# Reading an antibody interface on a spider Apple domain

The surface covered by this antibody Fv combines a loop rich in acidic residues, hydrophobic side chains on the neighboring strands, and a proline-containing loop at the edge. It belongs to an Apple domain-containing protein from Araneoidea. Every structure and every shift in binding described here comes from computation, not experiment.

Target sequence: MSGNCTNGRVTFERTPGLRLPSEELDQFGPLEFLSKTAPTACYRKCLESDYCEGYFIDHVDQKCILVRKDSQSMPLEGPLQHSSAWSYHRKICLDGKRITRT

Starting antibody: VH: QVQLQQSGAELVRPGTSVKMSCKAAGYTSTIKSMGWIKQRPGHGLEWIGDINFRTLKVNYNEKFKVKATLTADTSSVTAYMQLSSLTSEDSAIYYCTRVSMNLFTYWGQGTLVTVSA VL: DIVMTQSPSSLAMSVGQKVTLSCKSSQSLLDSKINANLLAWYQQKPGQSPKMLVYFADLRASGVPDRFIGSGSGTDFTLTISSVQAEDLADYFCQQALQPPLTFGAGTKLELK

In silico complex, binder last:
């Protein structure tokens, strides 16, 4: 079940190379780890949760990390860390050609 | 990114107190909590406690609750630890650490405390 | 208190060899709310402060070489160094993050021979 995106469609904005920062793990809010999870299953799990803000994929070690909504945290704020093995997928509402948070 | 600079080594007598500091510098806006870890030569690592810079709430290891007092200055992003009633068992290196989800994600250089008669 | 037991206490290895370090906890470190084992590994080189290598059992911290591989679940955890380098001479500690008091293993000293 998608979030409140009444005038558009829920999709994901991918940021290749962005990884979970090691120095402030709760910067993005509460995390949930999904073992042995293919990228499509990770996508579906976040899409179906109204409380999911986005997810990280570690493509080399096949990790899926869901980021849940927290009023005190925003993805991509604060110091960023990068690795070519990772990507971040932010849940967005695509309303025509506009992008908004869900 | 973030550096943790601790105060210098201390040579002190038994029965006295010592207060050490840990100052964060760099991109400090994401620091929520600062922890303190004791390491004696030839011994492992012991968690003393941590302090939240926003709330000033302290979580103590019960073993250290009487020995250690944790305080902080939010404006300078500086944490302090005072050790009281010093004995030879308190001779150690004391690290401050950035704490996230009970993990010690970055460590200061350490403060050596030597308690001698 | 959760007791963390590391083995071996020390070992000597040649450059290029595979090293496996063991850490066992007295109770499961699985946090069911986030589905993660709350265990970290730290490296302390001689004369230096500890540095976090691995968190949540199997996630490498930023900048940590791929040769450091964390694994395990529940009560049994390992840190593997797939091909030891000269700069890996250090003490290695595991630490549980599940509940206070936060506790460390006694460490494993890695020496090069």
């Amino acid at each position: 079940m998608s979030g409140n995106c009444t005038n558009g469609r829920v999709t994901f904005e991918r940021t290749p190379g962005l990884r979970l920062p090691s120095e402030e793990l709760d910067q993005f809010g509460p995390l949930e780890f999904l073992s042995k999870t293919a990228p499509t299953a990770c996508y579906r799990k976040c899409l179906e949760s109204d409380y999911c803000e986005g997810y990280f994929i570690d493509h080399v070690d096949q990790k899926c990390i869901l980021v849940r909504k927290d009023s005190q945290s925003m993805p991509l704020e604060g110091p960023l860390q990068h690795s070519s093995a990772w990507s971040y997928h932010r849940k967005i509402c695509l309303d025509g050609k506009r992008i908004t948070r869900t | 990114q973030v550096q943790l600079q601790q105060s210098g080594a201390e040579l002190v007598r038994p029965g006295t107190s010592v207060k050490m500091s840990c100052k964060a510098a760099g991109y400090t806006s994401t620091i929520k909590s600062m922890g303190w870890i004791k390491q004696r030569p030839g011994h492992g690592l012991e968690w003393i406690g941590d302090i939240n810079f926003r709330t000033l709430k302290v979580n103590y290891n019960e073993k250290f609750k009487v020995k250690a007092t944790l305080t902080a200055d939010t404006s300078s992003v500086t944490a302090y630890m005072q050790l009281s009633s010093l004995t030879s068992e308190d001779s150690a290196i004391y690290y401050c650490t950035r704490v996230s989800m009970n993990l010690f994600t970055y460590w200061g250089q350490g403060t050596l405390v030597t308690v001698s008669a | 208190d959760i007791v963390m037991t590391q083995s071996p206490s020390s070992l000597a290895m040649s450059v290029g060899q595979k090293v496996t370090l063991s850490c066992k906890s007295s109770q499961s470190l699985l946090d069911s709310k986030i589905n993660a084992n709350l265990l970290a590994w730290y490296q302390q080189k001689p004369g230096q402060s500890p540095k976090m290598l691995v968190y949540f059992a199997d996630l490498r911290a930023s900048g940590v070489p791929d040769r450091f591989i964390g694994s395990g679940s529940g009560t049994d955890f390992t840190l593997t160094i797939s091909s030891v380098q000269a700069e890996d001479l250090a003490d290695y500690f595991c630490q549980q993050a599940l509940q206070p008091p936060l506790t460390f293993g006694a460490g494993t000293k890695l020496e090069l021979k």

HC and LC mark the antibody's heavy and light chains, each numbered sequentially rather than by an antibody scheme. Each variant is built on and compared with the current lead, which at first is the starting antibody.

## 1. HC Ser29Pro

HC Ser29, in CDR-H1, has no steady contact with the target. What does proline do here?

Result: Predicted affinity falls, and the change is dropped. Proline makes no steady contact either, while LC Leu59 loses its packing on target Trp86. Proline may constrain the loop unfavorably, but the local contacts offer no explanation.

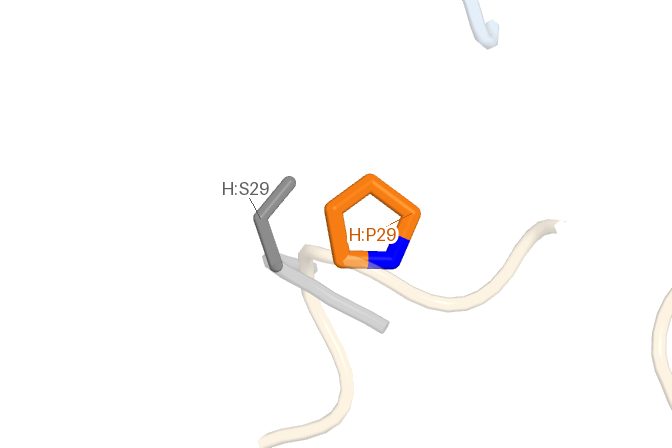
HC Ser29Pro, with the earlier binder overlaid on the new pose, shows the old side chain in gray and the new in orange, with no target residue (blue in close-ups) near enough to draw. The close-ups each come from a single predicted structure, whose polar contacts are dashed; the description keeps to bonds found in a majority of the models.

## 2. LC Asp58Gln

LC Asp58, in CDR-L2, packs against target Lys63 and forms a salt bridge with it. How does neutral glutamine compare?

Result: The change is predicted to stabilize the complex, and this variant becomes the current lead. Gln58 keeps the packing without the salt bridge. Elsewhere, HC Lys32 gains a salt bridge and HC Ser100 a hydrogen bond, both to target Glu24. An exposed ion pair may be worth little, and shedding a negative charge may suit this acidic site.

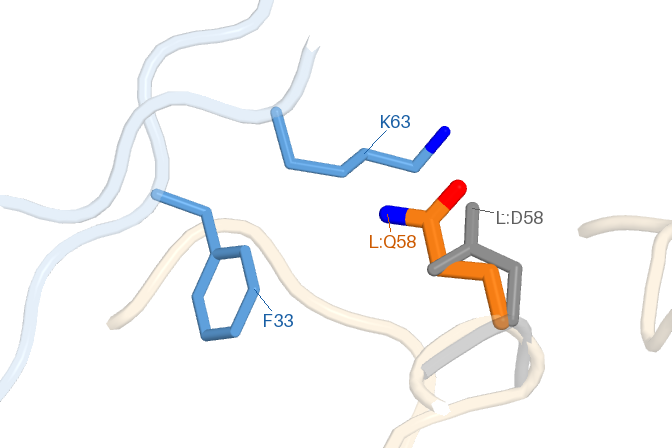
LC Asp58Gln is shown with target Phe33 and Lys63.

## 3. HC Tyr106Val

HC Tyr106, at the end of CDR-H3, only grazes target Glu23. What happens with the smaller valine?

Result: Predicted affinity rises, so Val106 joins Gln58 in the current lead. Valine packs on Glu23, the backbone of HC Val2 gains a hydrogen bond to that residue, and HC Gln1 reaches target Pro79. Removing the ring may let the start of the heavy chain settle closer.

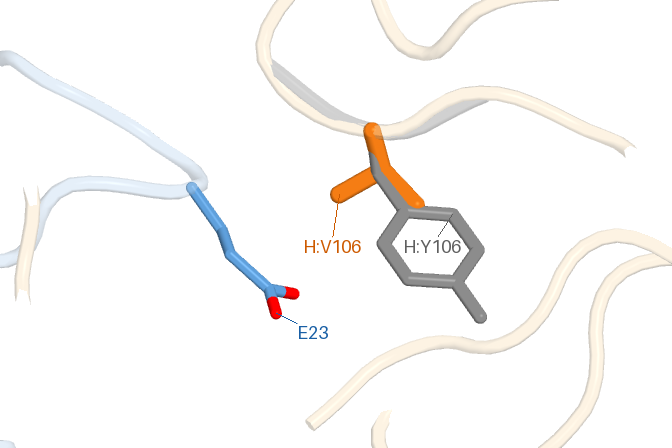
HC Tyr106Val is shown beside target Glu23.

## 4. HC Asn102Ser/Thr105Val/Val106Tyr and LC Ile34Lys

In CDR-H3, Asn102 has no steady contact, Thr105 hydrogen-bonds to the backbone of target Glu23 and packs on Glu23 and Leu25, and Val106 packs on Glu23. LC Ile34, in CDR-L1, packs on target Leu31 and shares a backbone hydrogen bond with Phe33. How does this combination fare?

Result: It is predicted to destabilize the complex greatly and is set aside. Val105 loses the hydrogen bond and the Leu25 contact, and Lys34 loses Leu31. Ser102 still has no steady partner. Tyr106 hydrogen-bonds to Glu23, but HC Gln1 and Val2 no longer do. Losing the threonine hydroxyl and restoring the ring are plausible costs, though their shares cannot be separated.

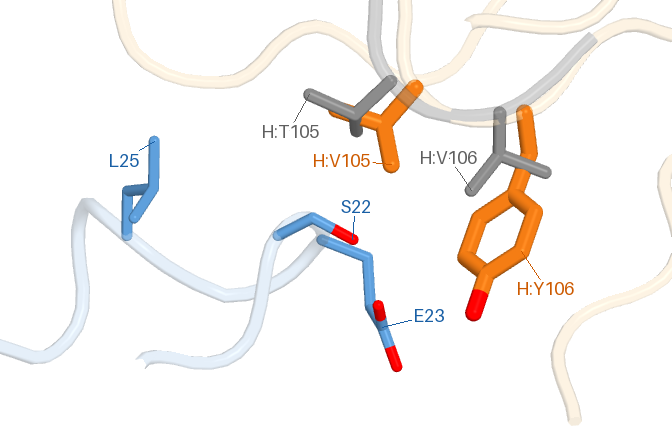
HC Thr105Val/Val106Tyr is shown with target Ser22, Glu23 and Leu25.

## 5. LC Ile34Asn

LC Ile34 meets target Leu31 with its side chain and Phe33 with its backbone. What follows from a polar replacement?

Result: Predicted affinity is about the same, and the current lead keeps isoleucine. Asn34 gives up Leu31 but retains the backbone hydrogen bond, suggesting that this packing contributes little.

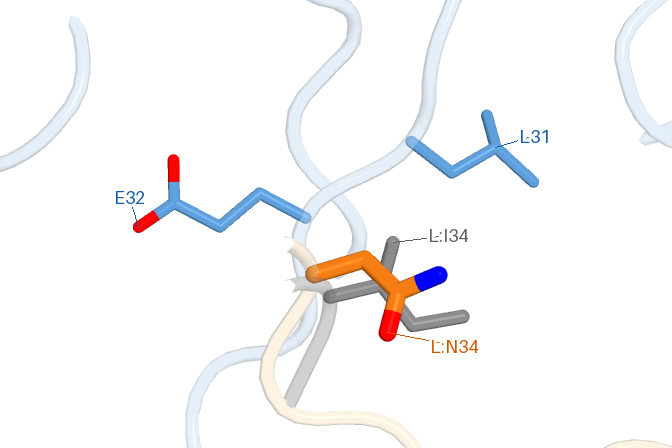
LC Ile34Asn is shown with target Leu31 and Glu32.

## 6. HC Met101Arg

HC Met101, in CDR-H3, packs against target Asp26. What does a positive charge do beside this acid?

Result: Predicted affinity falls sharply, so methionine stays. Arg101 forms no salt bridge with Asp26. It instead packs on target Leu25 and hydrogen-bonds to the backbone of Leu25, Phe28 and Gly29. HC Lys32 loses its salt bridges to Glu24 and Asp26, which may cost more than the new bonds return.

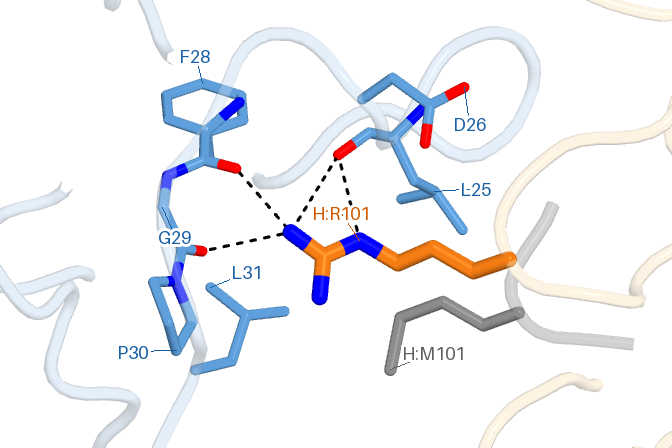
HC Met101Arg is shown with target Leu25, Asp26 and Phe28 through Leu31.

## 7. HC Tyr27Phe/Met101Phe/Thr105Lys and LC Leu59Glu

HC Tyr27 rests on target Pro79, HC Met101 on Asp26, and HC Thr105 on Glu23 and Leu25, with a hydrogen bond to the Glu23 backbone. LC Leu59 sits against target Phe33, Lys63, Ile65 and Trp86. What is the effect of replacing them together?

Result: The complex is predicted to be far less stable, and the variant is discarded. No reliable binding pose emerges. Placing glutamate in the largely hydrophobic surroundings of Leu59 is a likely liability, but no change here is tested alone.

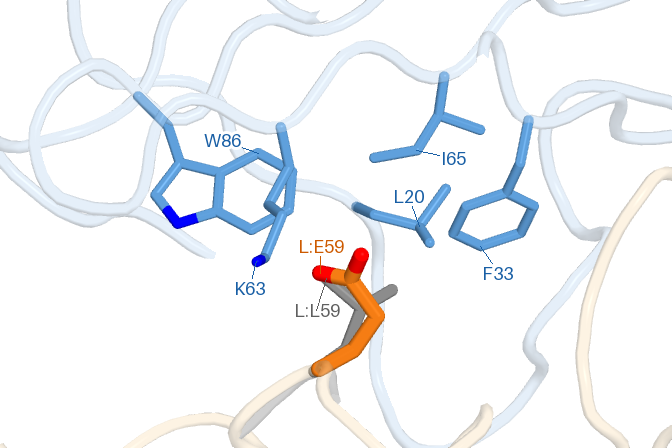
LC Leu59Glu, overlaid on the earlier design's pose, is shown with target Leu20, Phe33, Lys63, Ile65 and Trp86.

## 8. HC Leu103Ile

HC Leu103, in CDR-H3, packs on target Leu25. Does moving the side chain's branch point matter?

Result: Predicted stability hardly moves, and leucine is retained. Ile103 also packs on Leu25, and LC Met52 picks up target Ser22. The position appears to accept either shape.

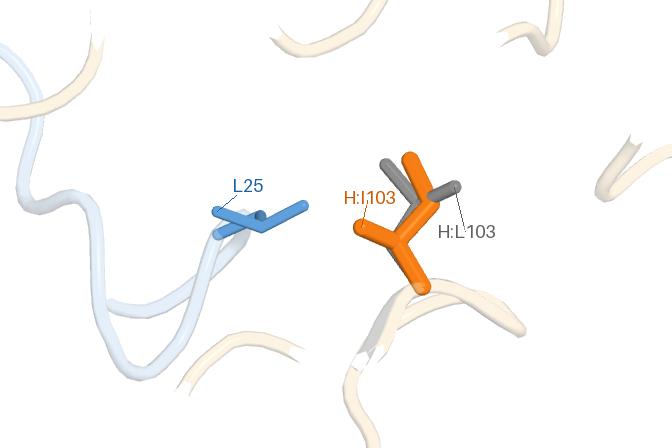
HC Leu103Ile is shown against target Leu25.

## 9. HC Tyr27Ser/Lys32Arg/Ser100Gly and LC Ile34Tyr

HC Tyr27 packs on target Pro79, and HC Lys32 forms salt bridges with Glu24 and Asp26. HC Ser100 hydrogen-bonds to Glu24 and the Leu25 backbone, while LC Ile34 contacts Leu31 and Phe33. How does the antibody respond to this set?

Result: Predicted affinity drops steeply, leaving the current lead in place. The variant cannot be positioned with confidence. Serine removes the ring from Pro79, glycine removes a hydroxyl, and arginine alters the reach of the charge, so several causes are possible.

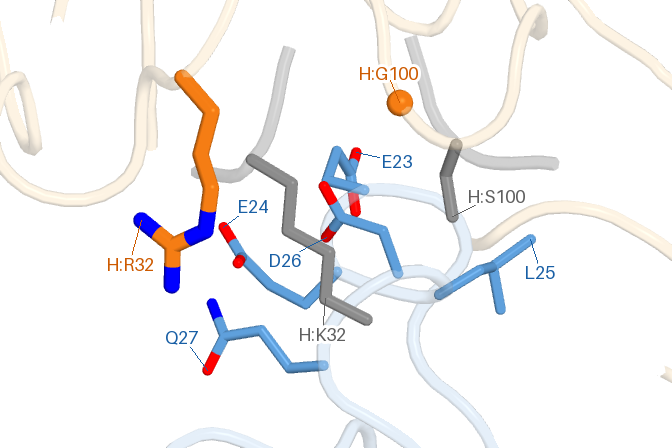
HC Lys32Arg/Ser100Gly is shown with target Glu23 through Gln27.

## 10. HC Tyr27Lys

HC Tyr27, in CDR-H1, lies against target Pro79. How does lysine perform in its place?

Result: This change is predicted to destabilize the complex and is not kept. Lys27 still packs on Pro79, so the contacts alone do not explain the loss. A flat aromatic ring probably fits proline better than a flexible, charged chain does.

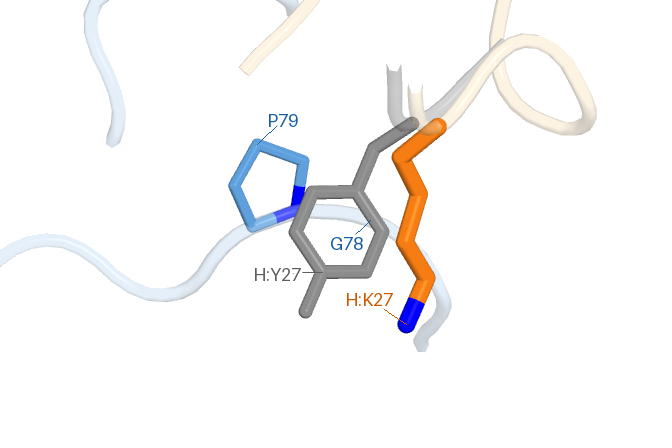
HC Tyr27Lys is shown with target Gly78 and Pro79.

## 11. HC Ser100Asp

HC Ser100, in CDR-H3, packs on target Glu24 and hydrogen-bonds to it and to the Leu25 backbone. What does aspartate bring?

Result: Predicted affinity falls a long way, and serine remains. No dependable pose is found. Aspartate would place a negative charge near Glu24 and Asp26 while removing a hydrogen bond donor, so repulsion is a likely cause.

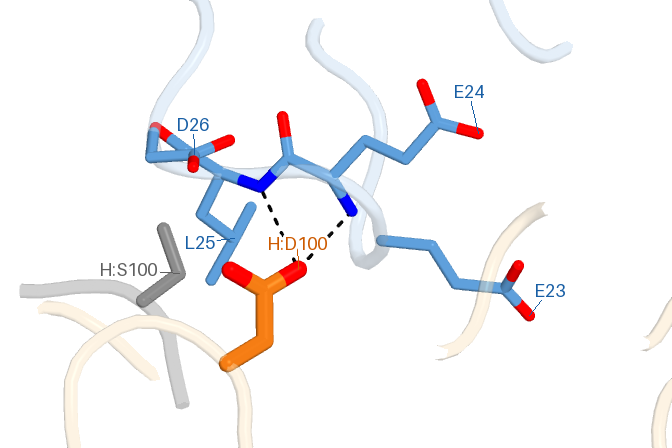
HC Ser100Asp is shown with target Glu23, Glu24, Leu25 and Asp26.

## 12. LC Ile34Val

LC Ile34 packs on target Leu31 and bonds to the Phe33 backbone. What comes of shortening it by one carbon?

Result: The complex is predicted to be about as stable as before, and the current lead stands. Val34 packs on Phe33 instead of Leu31 and keeps the backbone bond. As with asparagine, the exact side chain seems secondary.

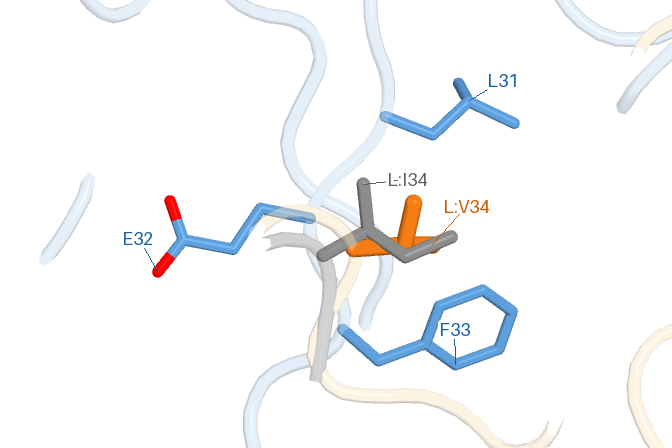
LC Ile34Val is shown with target Leu31, Glu32 and Phe33.

## 13. LC Ser62Gly

LC Ser62, in CDR-L2, packs on target Arg19 and hydrogen-bonds through its backbone to Ser22. What happens without the side chain?

Result: Predicted affinity holds roughly steady, and glycine is not adopted. The Arg19 contact disappears while the backbone bond persists, implying that serine's side chain adds little.

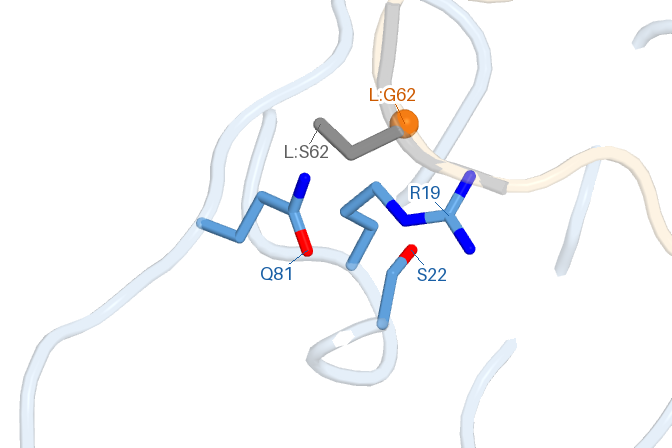
LC Ser62Gly is shown with target Arg19, Ser22 and Gln81.

## 14. HC Leu103Pro

HC Leu103 rests against target Leu25. How does proline behave at this point in CDR-H3?

Result: A large destabilization is predicted, so the change is rejected. Pro103 has no steady target contact. Proline also restricts the backbone and lacks an amide hydrogen, so distortion of the loop may matter more than the missing packing.

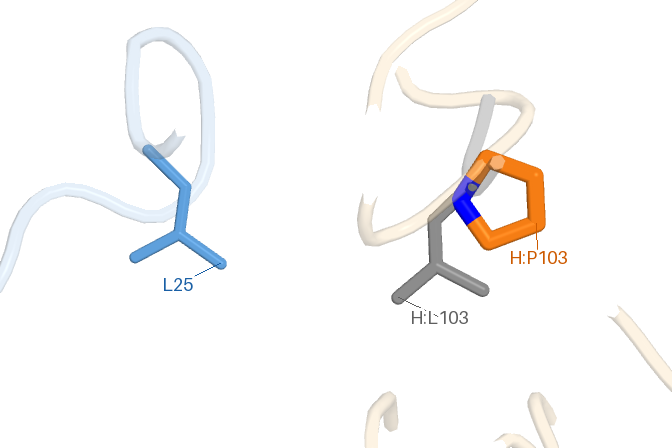
HC Leu103Pro is shown near target Leu25.

## 15. HC Met101Tyr

HC Met101 packs on target Asp26. What does a large, neutral ring do here?

Result: There is little difference in predicted affinity, and the current lead keeps methionine. Tyr101 packs on target Leu25, Asp26 and Leu31 and hydrogen-bonds to the Leu31 backbone. LC Phe56 also reaches Leu31, but HC Leu103 and Thr105 lose Leu25. These gains and losses may cancel. Since tyrosine fits, bulk alone is unlikely to explain the arginine result.

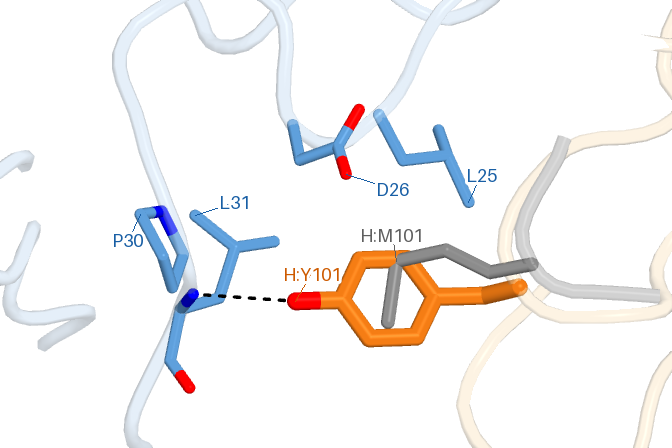
HC Met101Tyr is shown with target Leu25, Asp26, Pro30 and Leu31.

## 16. HC Arg98Tyr/Ser100Asp and LC Leu59Arg/Arg60His

HC Arg98 forms salt bridges with target Glu23 and Glu24, and HC Ser100 hydrogen-bonds to Glu24 and Leu25. LC Leu59 packs on target Phe33, Lys63, Ile65 and Trp86, while LC Arg60 pairs with Asp61 and bonds through its backbone to Arg19. What do these changes do in combination?

Result: Predicted affinity is much lower, and none is carried forward. The pose is too uncertain to assign contacts. Ser100Asp causes a large predicted loss by itself, so the others cannot be judged, although losing both arginines and charging position 59 could add to it.

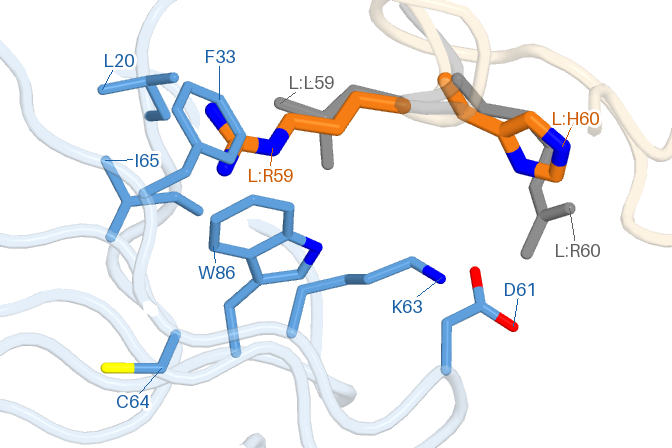
LC Leu59Arg/Arg60His, overlaid on the earlier design's pose, is shown with target Leu20, Phe33, Asp61, Lys63, Cys64, Ile65 and Trp86.

## 17. HC Leu103Ser and LC Tyr55Phe/Gln58Ser/Ser62Tyr

HC Leu103 packs on target Leu25. LC Tyr55, a framework residue, hydrogen-bonds to target Arg19 and packs on Leu20, Ser22 and Leu25. LC Gln58 touches Lys63, and LC Ser62 contacts Arg19 and Ser22. Where does this group of changes lead?

Result: Predicted affinity rises, making this variant the current lead. Ser103 only brushes Leu25, and Phe55 keeps its packing without the hydrogen bond. Ser58 hydrogen-bonds to Lys63, while Tyr62 keeps its predecessor's contacts and adds target Gln81. HC Thr105 gains Ser22 and LC Phe56 gains Leu31, though LC Leu59 loses Ile65. The new contacts may outweigh the losses, but no single change can take the credit.

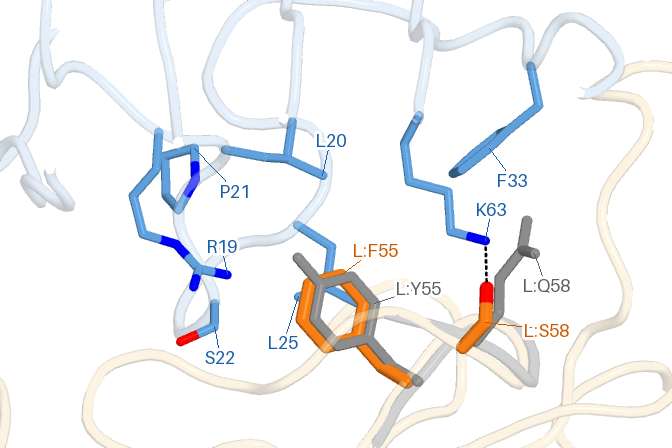
LC Tyr55Phe/Gln58Ser is shown with target Arg19 through Ser22, Leu25, Phe33 and Lys63.

## What this target wants from a binder

Variant 17 is the best design overall, with a confidently modelled interface and far higher predicted affinity than the start. It carries HC Leu103Ser/Tyr106Val and LC Tyr55Phe/Asp58Ser/Ser62Tyr.

Final antibody: VH: QVQLQQSGAELVRPGTSVKMSCKAAGYTSTIKSMGWIKQRPGHGLEWIGDINFRTLKVNYNEKFKVKATLTADTSSVTAYMQLSSLTSEDSAIYYCTRVSMNSFTVWGQGTLVTVSA VL: DIVMTQSPSSLAMSVGQKVTLSCKSSQSLLDSKINANLLAWYQQKPGQSPKMLVFFASLRAYGVPDRFIGSGSGTDFTLTISSVQAEDLADYFCQQALQPPLTFGAGTKLELK

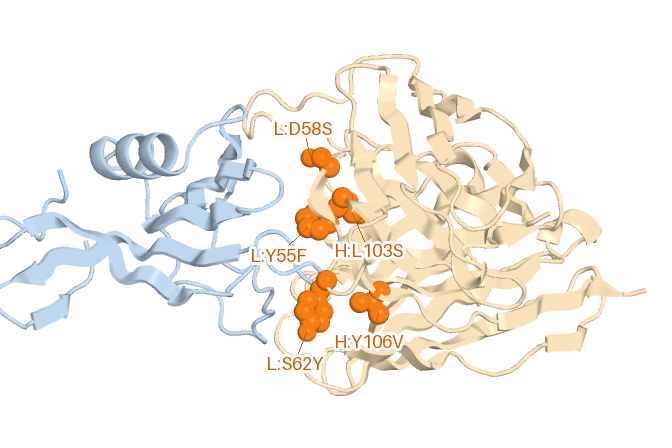
The final complex shows the target in pale blue, the antibody in pale orange, and side chains that differ from the start as orange spheres.

At target Glu23, Glu24, Leu25 and Asp26, the predictions favor positive charge from HC Lys32 and Arg98, small hydroxyl side chains at HC 100 and 105, and compact valine at HC 106. HC 101 accepts neutral methionine or tyrosine, and HC 27 does better with tyrosine than lysine against target Pro79.

On the light chain, the favored design places hydrophobic residues at 55, 56 and 59 against target Leu20, Leu25, Leu31, Phe33 and Trp86. It offers a neutral polar residue at 58 to Lys63, Arg60 to Asp61, and Tyr62 to Arg19 and Gln81. LC 34 bonds through its backbone and tolerates isoleucine, valine or asparagine. Several of these preferences, including those at HC 32, 98 and 105 and LC 55, 56, 59 and 60, rest on modelled contacts or combined changes rather than isolated tests.

The predictions argue against aspartate at HC 100, arginine at HC 101, proline at HC 29 or 103 and, less certainly, any charge at LC 59.